# Side-chain swaps in a minibinder against a DUF3060 protein

The target was a DUF3060 domain-containing protein from Devosiaceae, possibly a single domain of it. Its binding site spanned a set of strands and their adjoining loops, a surface rich in glycines, small polar residues and acidic side chains.

Target sequence: MRYLLPLAVLLALPMAAHAQTADAPAEDEVVIEGIGLSQNIPCEGRDIGIYGSGNKIDLTGTCGNVVVHGDSHQVSIEKAKALTLSGADHTVSSANIADLSVQTTGHVVTATLDGNGAPAKVQVNGAEQTLNLTLASETSIDIAGTDQVVNWSLADGVAEPKIEIGGIDNAVNRIP

Starting minibinder, 63 residues: NDEEKETRRQIIITLYAIRNALQEIAAVLEEGPGAKSSREMFYKLITLGDLVPKLIENLEKAA

The predicted pose of the binder on its target:
């Protein structure tokens, strides 16, 4: 038996608060959606969403959570808290990231993992992704699916990662 | 032969991508309704719409 929580009607009185767009959420998220766009975006601590097809996006400064959906985006990131790739055939680089999730298919990722005082995490699922990773802090790597290629190297003084490999035909290589 | 091996490989790759796309869709449904989850669902369904024809093409080549 599934338990349904009662719906709170706290939002039933939006008319009582005409303060600015206060009933609209305070937006610090940037949505980039289109086909073949080319943009340079300073993150300024905001979350970033990239949607559509074939966009070329350069993210500067420090981002929060970055998500990339659709197909064939080229994304360059200076620094982000988390990066999630979904859809197909994205090419993404990040100079600094704590949490990396690579899903669905065909992505090529180059990233430096840094947990900034906590362990970093990498999760790969789906099929036919290529990851080239530099581990700048303690990192756990979980690889599933098929035909994944993960190449990794350690920065000086960093402990070896915890690596879990499932699925079939996946390759995980230490460089040098 | 090498052509048959590559077709079989592409079938397997496409099936794993489809399975993962379905897992991703299930996760979005758990997030609940909202503008962001609707946008994510839309693009995940588009990805499935591209993967299923690729699977069909490879299965037809293997027939």
């Amino acid at each position: 038996m599934r338990y349904l929580l009662p719906l709170a009607v706290l939002l039933a009185l939006p008319m009582a608060a005409h303060a600015q767009t206060a009933d609209a959420p305070a937006e610090d998220e940037v949505v980039i959606e289109g086909i073949g766009l080319s943009q340079n975006i300073p993150c300024e601590g905001r979350d970033i969403g990239i949607y559509g097809s074939g966009n070329k996006i350069d993210l500067t400064g420090t981002c929060g959570n970055v998500v990339v959906h659709g197909d064939s985006h080229q994304v360059s990131i200076e620094k982000a808290k988390a990066l999630t790739l979904s859809g197909a055939d994205h090419t993404v680089s990040s100079a600094n990231i704590a949490d990396l999730s690579v899903q669905t298919t065909g992505h090529v990722v180059t990233a430096t993992l840094d947990g900034n005082g906590a362990p970093a995490k990498v999760q790969v699922n789906g099929a036919e992704q290529t990851l080239n990773l530099t581990l700048a802090s303690e990192t756990s790597i979980d690889i599933a699916g098929t035909d994944q290629v993960v190449n990794w190297s350690l920065a000086d003084g960093v402990a070896e990662p915890k690596i879990e490999i499932g699925g079939i035909d996946n390759a995980v290589n230490r460089i040098p | 032969n090498d052509e048959e091996k590559e077709t079989r490989r592409q079938i397997i790759i496409t099936l794993y991508a489809i399975r993962n796309a379905l897992q991703e869709i299930a996760a979005v449904l758990e997030e609940g309704p909202g503008a962001k989850s609707s946008r994510e669902m839309f693009y995940k369904l588009i990805t499935l719409g591209d993967l299923v024809p690729k699977l069909i093409e490879n299965l037809e080549k293997a027939a």

The binder met this site with two helices. Helix 1 lay mostly along the loops around target T104, A127 and D147, while helix 2 crossed the strands bearing target E33, Y51 and H69. All structures were computed, as was each verdict on whether a swap helped or hurt binding; nothing was measured. Each mutant was made from, and compared with, the best design so far, called the template.

1. I13->H replaced a helix 1 isoleucine that rested against target A127, E128 and D147. The mutant was predicted to bind much more weakly than the starting design. Histidine kept the contact with A127 and hydrogen-bonded to E128, but no longer reached D147. The new bond, even with contacts gained by binder N20 and Y43, apparently could not replace the fit of a branched, nonpolar side chain.

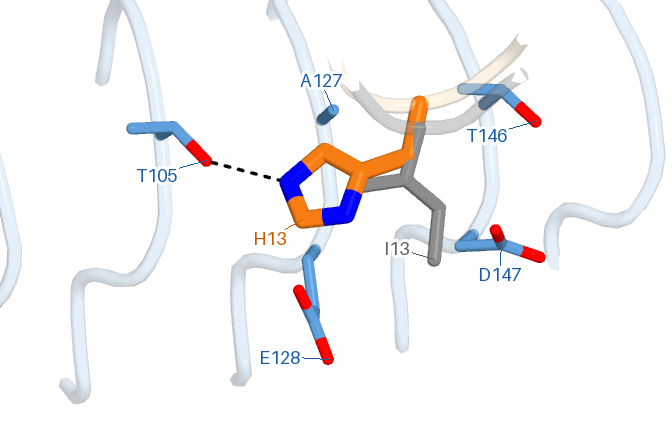
I13->H near target A127, E128 and D147, with the old side chain in gray, the new one in orange and target residues in blue. The close-ups each come from a single predicted structure, whose polar contacts are dashed; only those that persist from model to model count as bonds in the text.

2. N20->Y changed a helix 1 asparagine that hydrogen-bonded to target Q103 and the backbone of T104 and G126, and also touched N125. The result was a large predicted loss. Tyrosine lay against target N125, G126 and G145 with none of those hydrogen bonds, although binder E24 gained one to the T104 backbone. The ring was probably too bulky for a spot where a short polar group could reach the target's main chain.

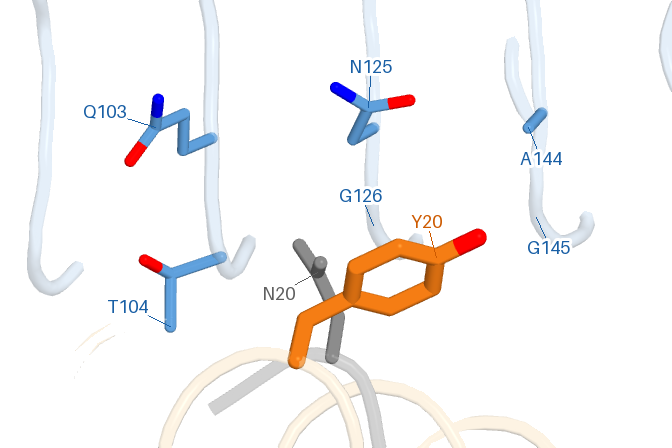
N20->Y among target Q103, T104, N125, G126 and G145.

3. I13->G/Y16->Q/Y43->E altered both helices. Binder I13 had touched target A127, E128 and D147, and Y16 had covered target G145, T146 and I168. On helix 2, Y43 had hydrogen-bonded to target E33 and lain over Y51, G52, H69 and G70. The mutant scored far below the template and could not be placed reliably on the target. Stripping away nonpolar surface and putting a carboxylate near E33 were both plausible causes, but their effects could not be separated.

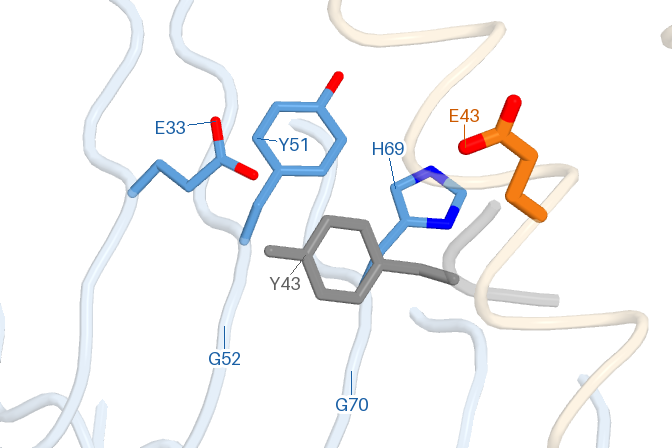
Y43->E, overlaid on the template's pose, with target E33, Y51, G52, H69 and G70.

4. N20->Y/E40->R/T47->L combined the tyrosine at hydrogen-bonding position 20 with swaps on helix 2, where E40 had touched target H69 and T47 had touched target G87. Predicted affinity was far lower, and no dependable binding mode emerged. N20->Y had been damaging alone and may have sufficed, so little could be concluded about its companions.

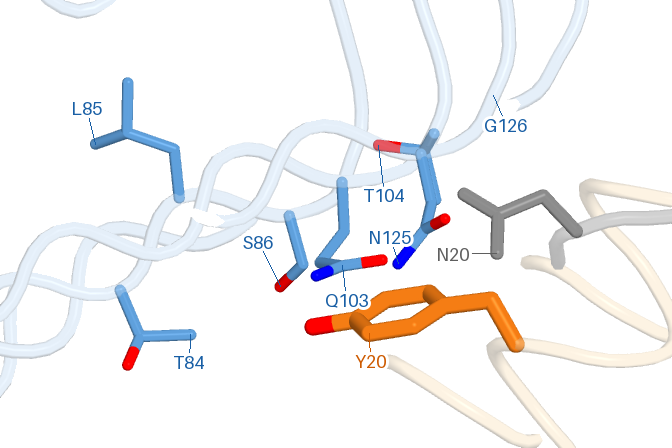
N20->Y with target S86, Q103, T104, N125 and G126.

5. K44->N shortened a helix 2 lysine that hydrogen-bonded to target S86. The swap was predicted to weaken binding greatly, and left the binder's position uncertain. Asparagine can also donate hydrogen bonds, but it probably lacked the reach, and it is less favorable in a helix.

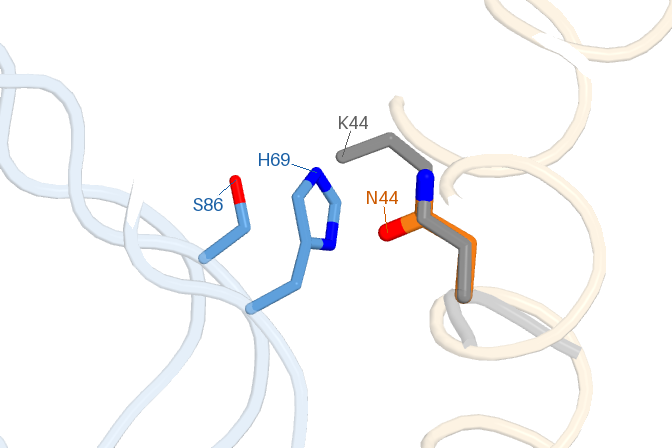
K44->N beside target H69 and S86.

6. Y16->F removed the hydroxyl from the helix 1 ring that covered target G145, T146 and I168. This mutant was predicted to bind more tightly and became the template. Phenylalanine kept the same partners, and binder Q23 gained a hydrogen bond to target N125. The hydroxyl had formed no hydrogen bond to the target, so removing it may have spared the cost of pulling a polar group out of water.

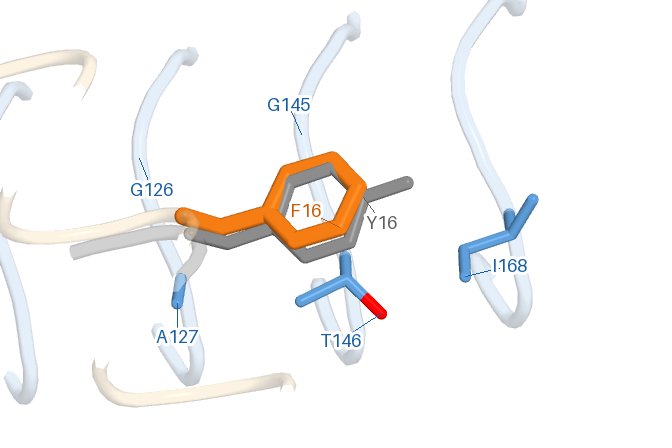
Y16->F with target G145, T146 and I168.

7. I13->K put a positive charge in place of the isoleucine next to target A127, E128 and D147. It scored far below the new template. Lysine formed a salt bridge with E128 and still touched D147, but lost A127. Meanwhile binder R9 lost its own bridge to E128, and binder N20 its bond to the target G126 backbone. The lysine seemed to compete with R9 for an existing partner while giving up nonpolar packing.

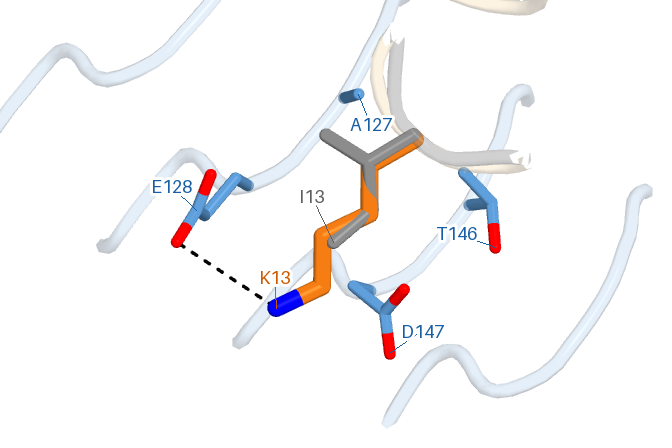
I13->K near target A127, E128, T146 and D147.

8. P33->R/A35->Q/Y43->F changed a binder loop proline and a helix 2 alanine, neither in lasting contact with the target, along with the tyrosine bonded to target E33. A large predicted loss followed, with no well-defined complex. Phenylalanine could not supply the hydrogen bond to E33, and losing proline might have loosened the turn between the helices. No single swap could be blamed.

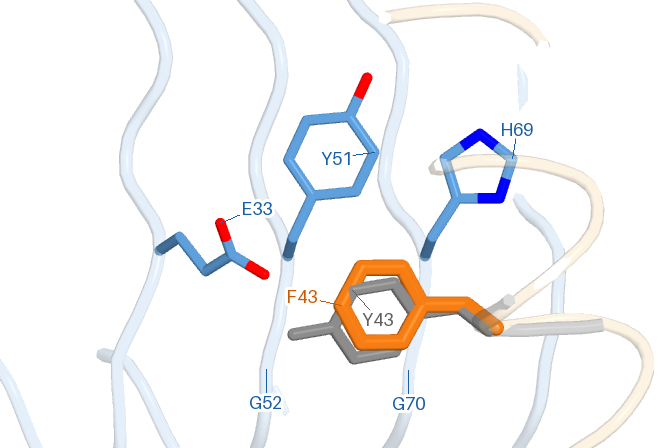
Y43->F, overlaid on the template's pose, with target E33, Y51, G52 and H69.

9. Y43->P exchanged only the helix 2 tyrosine, which in this template contacted target E33, Y51, G52 and H69. The mutant was predicted to bind far more weakly, and its contacts could not be assigned. Proline removed both ring and hydroxyl and, lacking a backbone NH, probably distorted the helix as well.

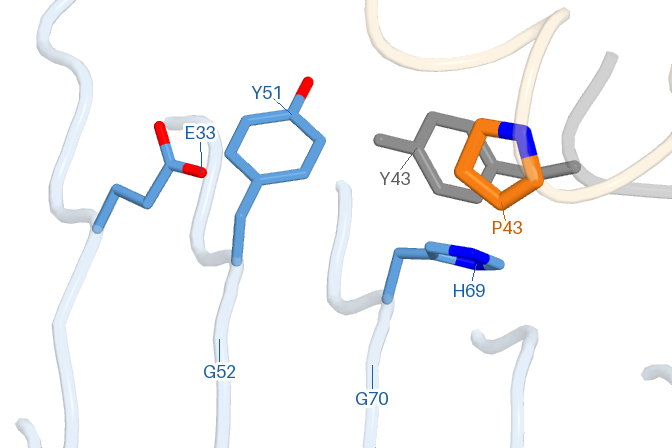
Y43->P facing target E33, Y51, G52, H69 and G70.

10. R9->H/E24->D/E40->L involved three charged binder residues. On helix 1, R9 had formed salt bridges with target E128 and D147, and E24 had hydrogen-bonded to target S86 and T104 while touching Q103. On helix 2, E40 had leaned on target H69. Predicted affinity was much lower, and the arrangement of the complex was unresolved. Histidine, shorter and mostly uncharged, was unlikely to keep the salt bridges, though the other swaps could also have contributed.

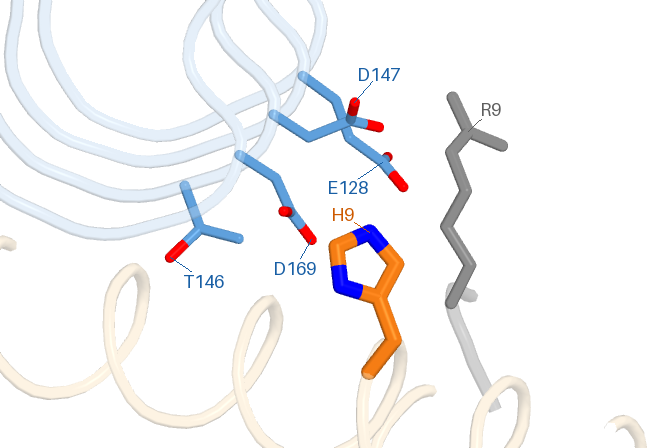
R9->H near target E128, T146, D147 and D169.

11. R9->T/I13->T/K36->E replaced the two helix 1 residues facing target E128 and D147, plus a helix 2 lysine that formed a salt bridge with target E29. The mutant scored far below the template and had no trustworthy placement. Together the swaps removed positive charges and added a negative one opposite an acidic surface, which likely traded attraction for repulsion. Position 13 also became smaller and more polar.

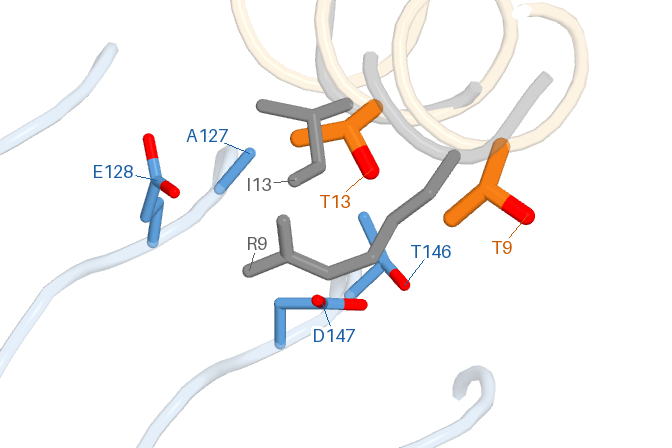
R9->T/I13->T, overlaid on the template's pose, with target A127, E128, T146 and D147.

12. Q23->S shortened the helix 1 glutamine that had hydrogen-bonded to target N125 since mutant 6. It was predicted to weaken binding sharply, and no clear interface remained to inspect. Serine was probably too short to reach N125, although that bond alone did not obviously explain so large an effect.

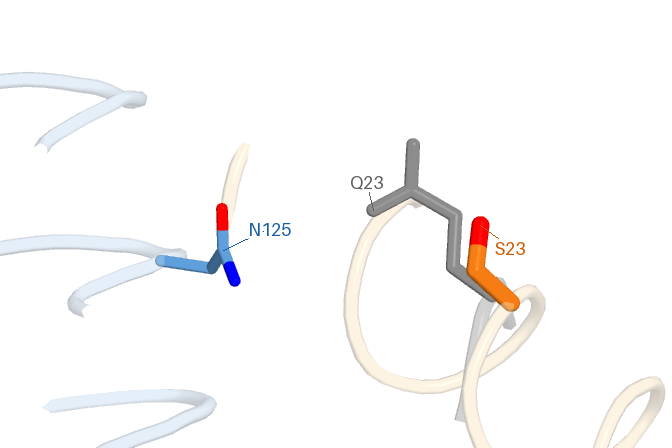
Q23->S beside target N125.

13. Y43->Q put a flexible amide in place of the helix 2 ring that contacted target E33, Y51, G52 and H69. The predicted loss was large, and the bound position was uncertain. Glutamine suits helices and could in principle donate a hydrogen bond to E33, so the result suggested that the broad, flat ring itself mattered.

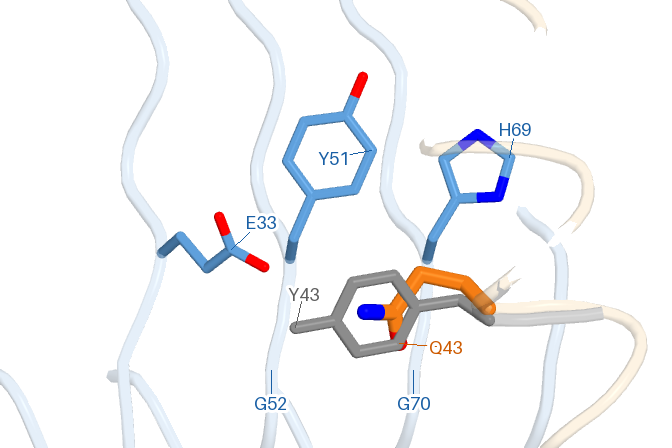
Y43->Q, overlaid on the template's pose, with target E33, Y51, G52 and H69.

14. N20->Y was made again, now on the F16 template, where the asparagine hydrogen-bonded to target Q103, T104 and G126 and touched N125. Predicted affinity was far lower, this time without a reliable model of the complex. As in mutant 2, a large ring appeared to fit poorly so close to the target's backbone.

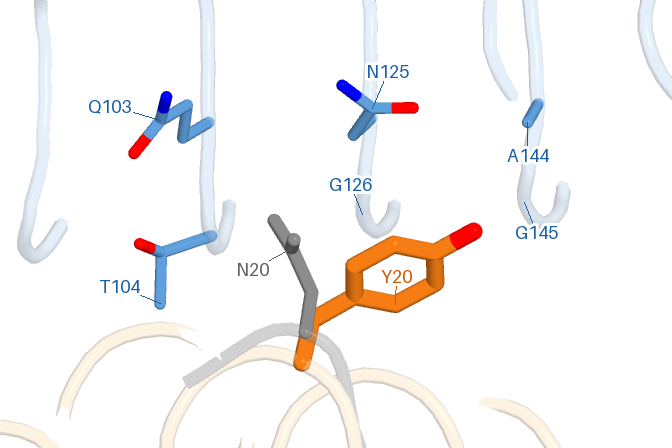
N20->Y with target Q103, T104, N125, G126, A144 and G145.

15. R19->Q neutralized a helix 1 arginine that had no persistent partner on the target. The mutant scored above the template and replaced it, carrying Q19 forward with F16. Glutamine made no lasting contact either, so the contacts did not explain the gain.

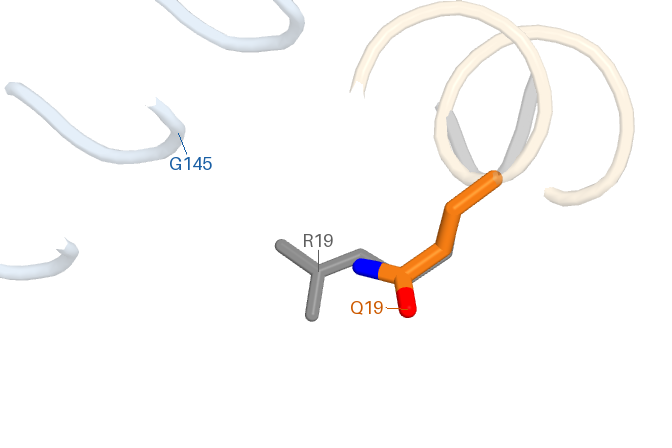
R19->Q with target G145.

16. N20->S/A21->I/S38->D changed the asparagine bonded to target Q103, T104 and G126, its helix 1 neighbor, which only grazed T104, and a helix 2 serine with no regular target contact. The combination was predicted to strengthen binding, and all three swaps entered the template. Binder S20 kept the bond to the T104 backbone and the contact with target N125, but lost Q103 and G126. Binder I21 settled against T104, while D38 found no steady partner. Added packing at position 21 may have outweighed the lost bonds, but none of these swaps was tested alone.

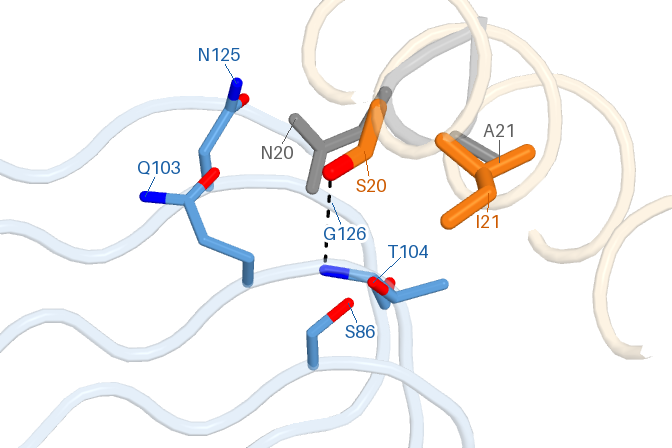
N20->S/A21->I among target S86, Q103, T104, N125 and G126.

17. E24->D took one methylene from the helix 1 glutamate that hydrogen-bonded to target S86 and T104 and lay against Q103. The mutant was predicted to bind more weakly. Aspartate held on to S86 and Q103 but lost the bond to T104, while binder S20 gained one to Q103. The shorter side chain apparently could not span both target hydroxyls.

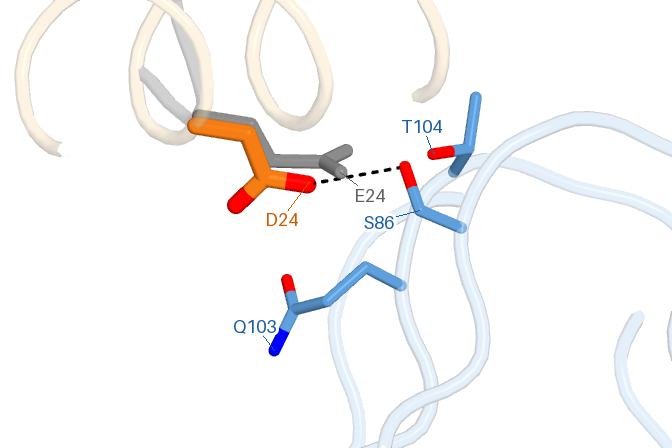
E24->D near target S86, Q103 and T104.

18. E24->L put a nonpolar side chain in place of the same glutamate, with its bonds to target S86 and T104. This gave a large predicted loss. Leucine touched only target Q103. Binder F16, A17 and S20 picked up contacts, but binder I21 lost target T104, binder R39 lost its salt bridge to target E33, and binder Y43 lost target H69. Taken with the milder result for aspartate, this suggested that the carboxylate's hydrogen bonds helped seat both helices.

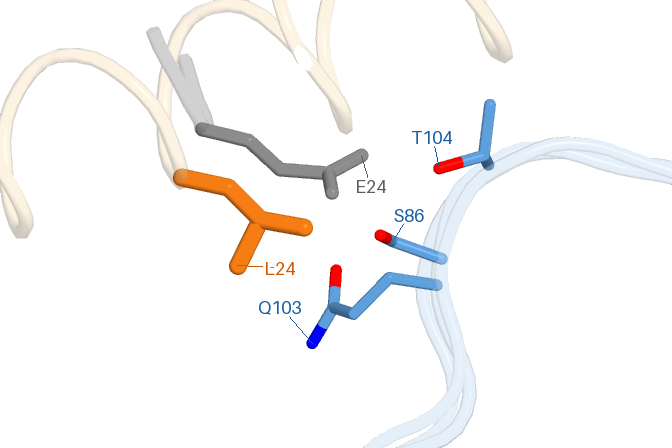
E24->L near target S86, Q103 and T104.

The best design overall was mutant 16, which carried Y16->F/R19->Q/N20->S/A21->I/S38->D. It was predicted to bind far more tightly than the starting design, and its interface was modelled with confidence.

Final sequence: NDEEKETRRQIIITLFAIQSILQEIAAVLEEGPGAKSDREMFYKLITLGDLVPKLIENLEKAA

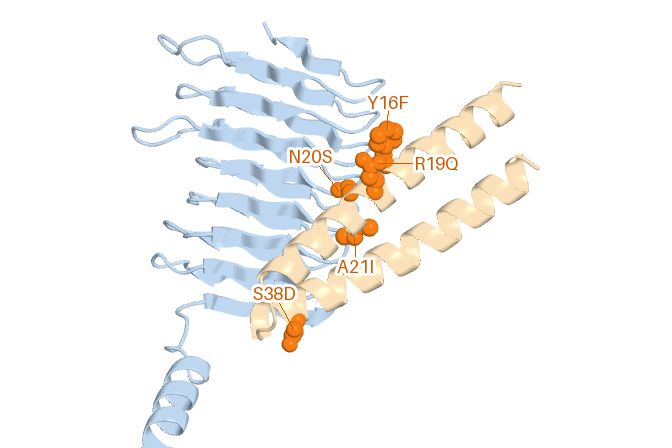
The whole final complex, with the target in pale blue, the binder in pale orange and side chains that differ from the start as orange spheres.

On binder helix 1, the predictions favored nonpolar side chains against the target's loops: isoleucine at 13 beside A127, and phenylalanine at 16 over G145, T146 and I168. Position 20 suited a small polar residue able to bond to the target T104 backbone, and the best design paired serine there with isoleucine at 21. Longer polar side chains were preferred further along, with glutamine at 23 reaching target N125 and glutamate at 24 spanning target S86 and T104. Glutamine was favored over arginine at 19, for unclear reasons.

On helix 2, the predictions favored tyrosine at 43, with its ring over target Y51, G52 and H69 and its hydroxyl on E33, and lysine at 44 for target S86. Binder R9, K36 and R39 supplied positive charges for the target's acidic residues, though none was swapped alone. The changes to avoid, by these predictions, were histidine or lysine at 13, a bulky ring at 20, shorter side chains at 23, 24 or 44, a nonpolar residue at 24, and loss of the tyrosine at 43.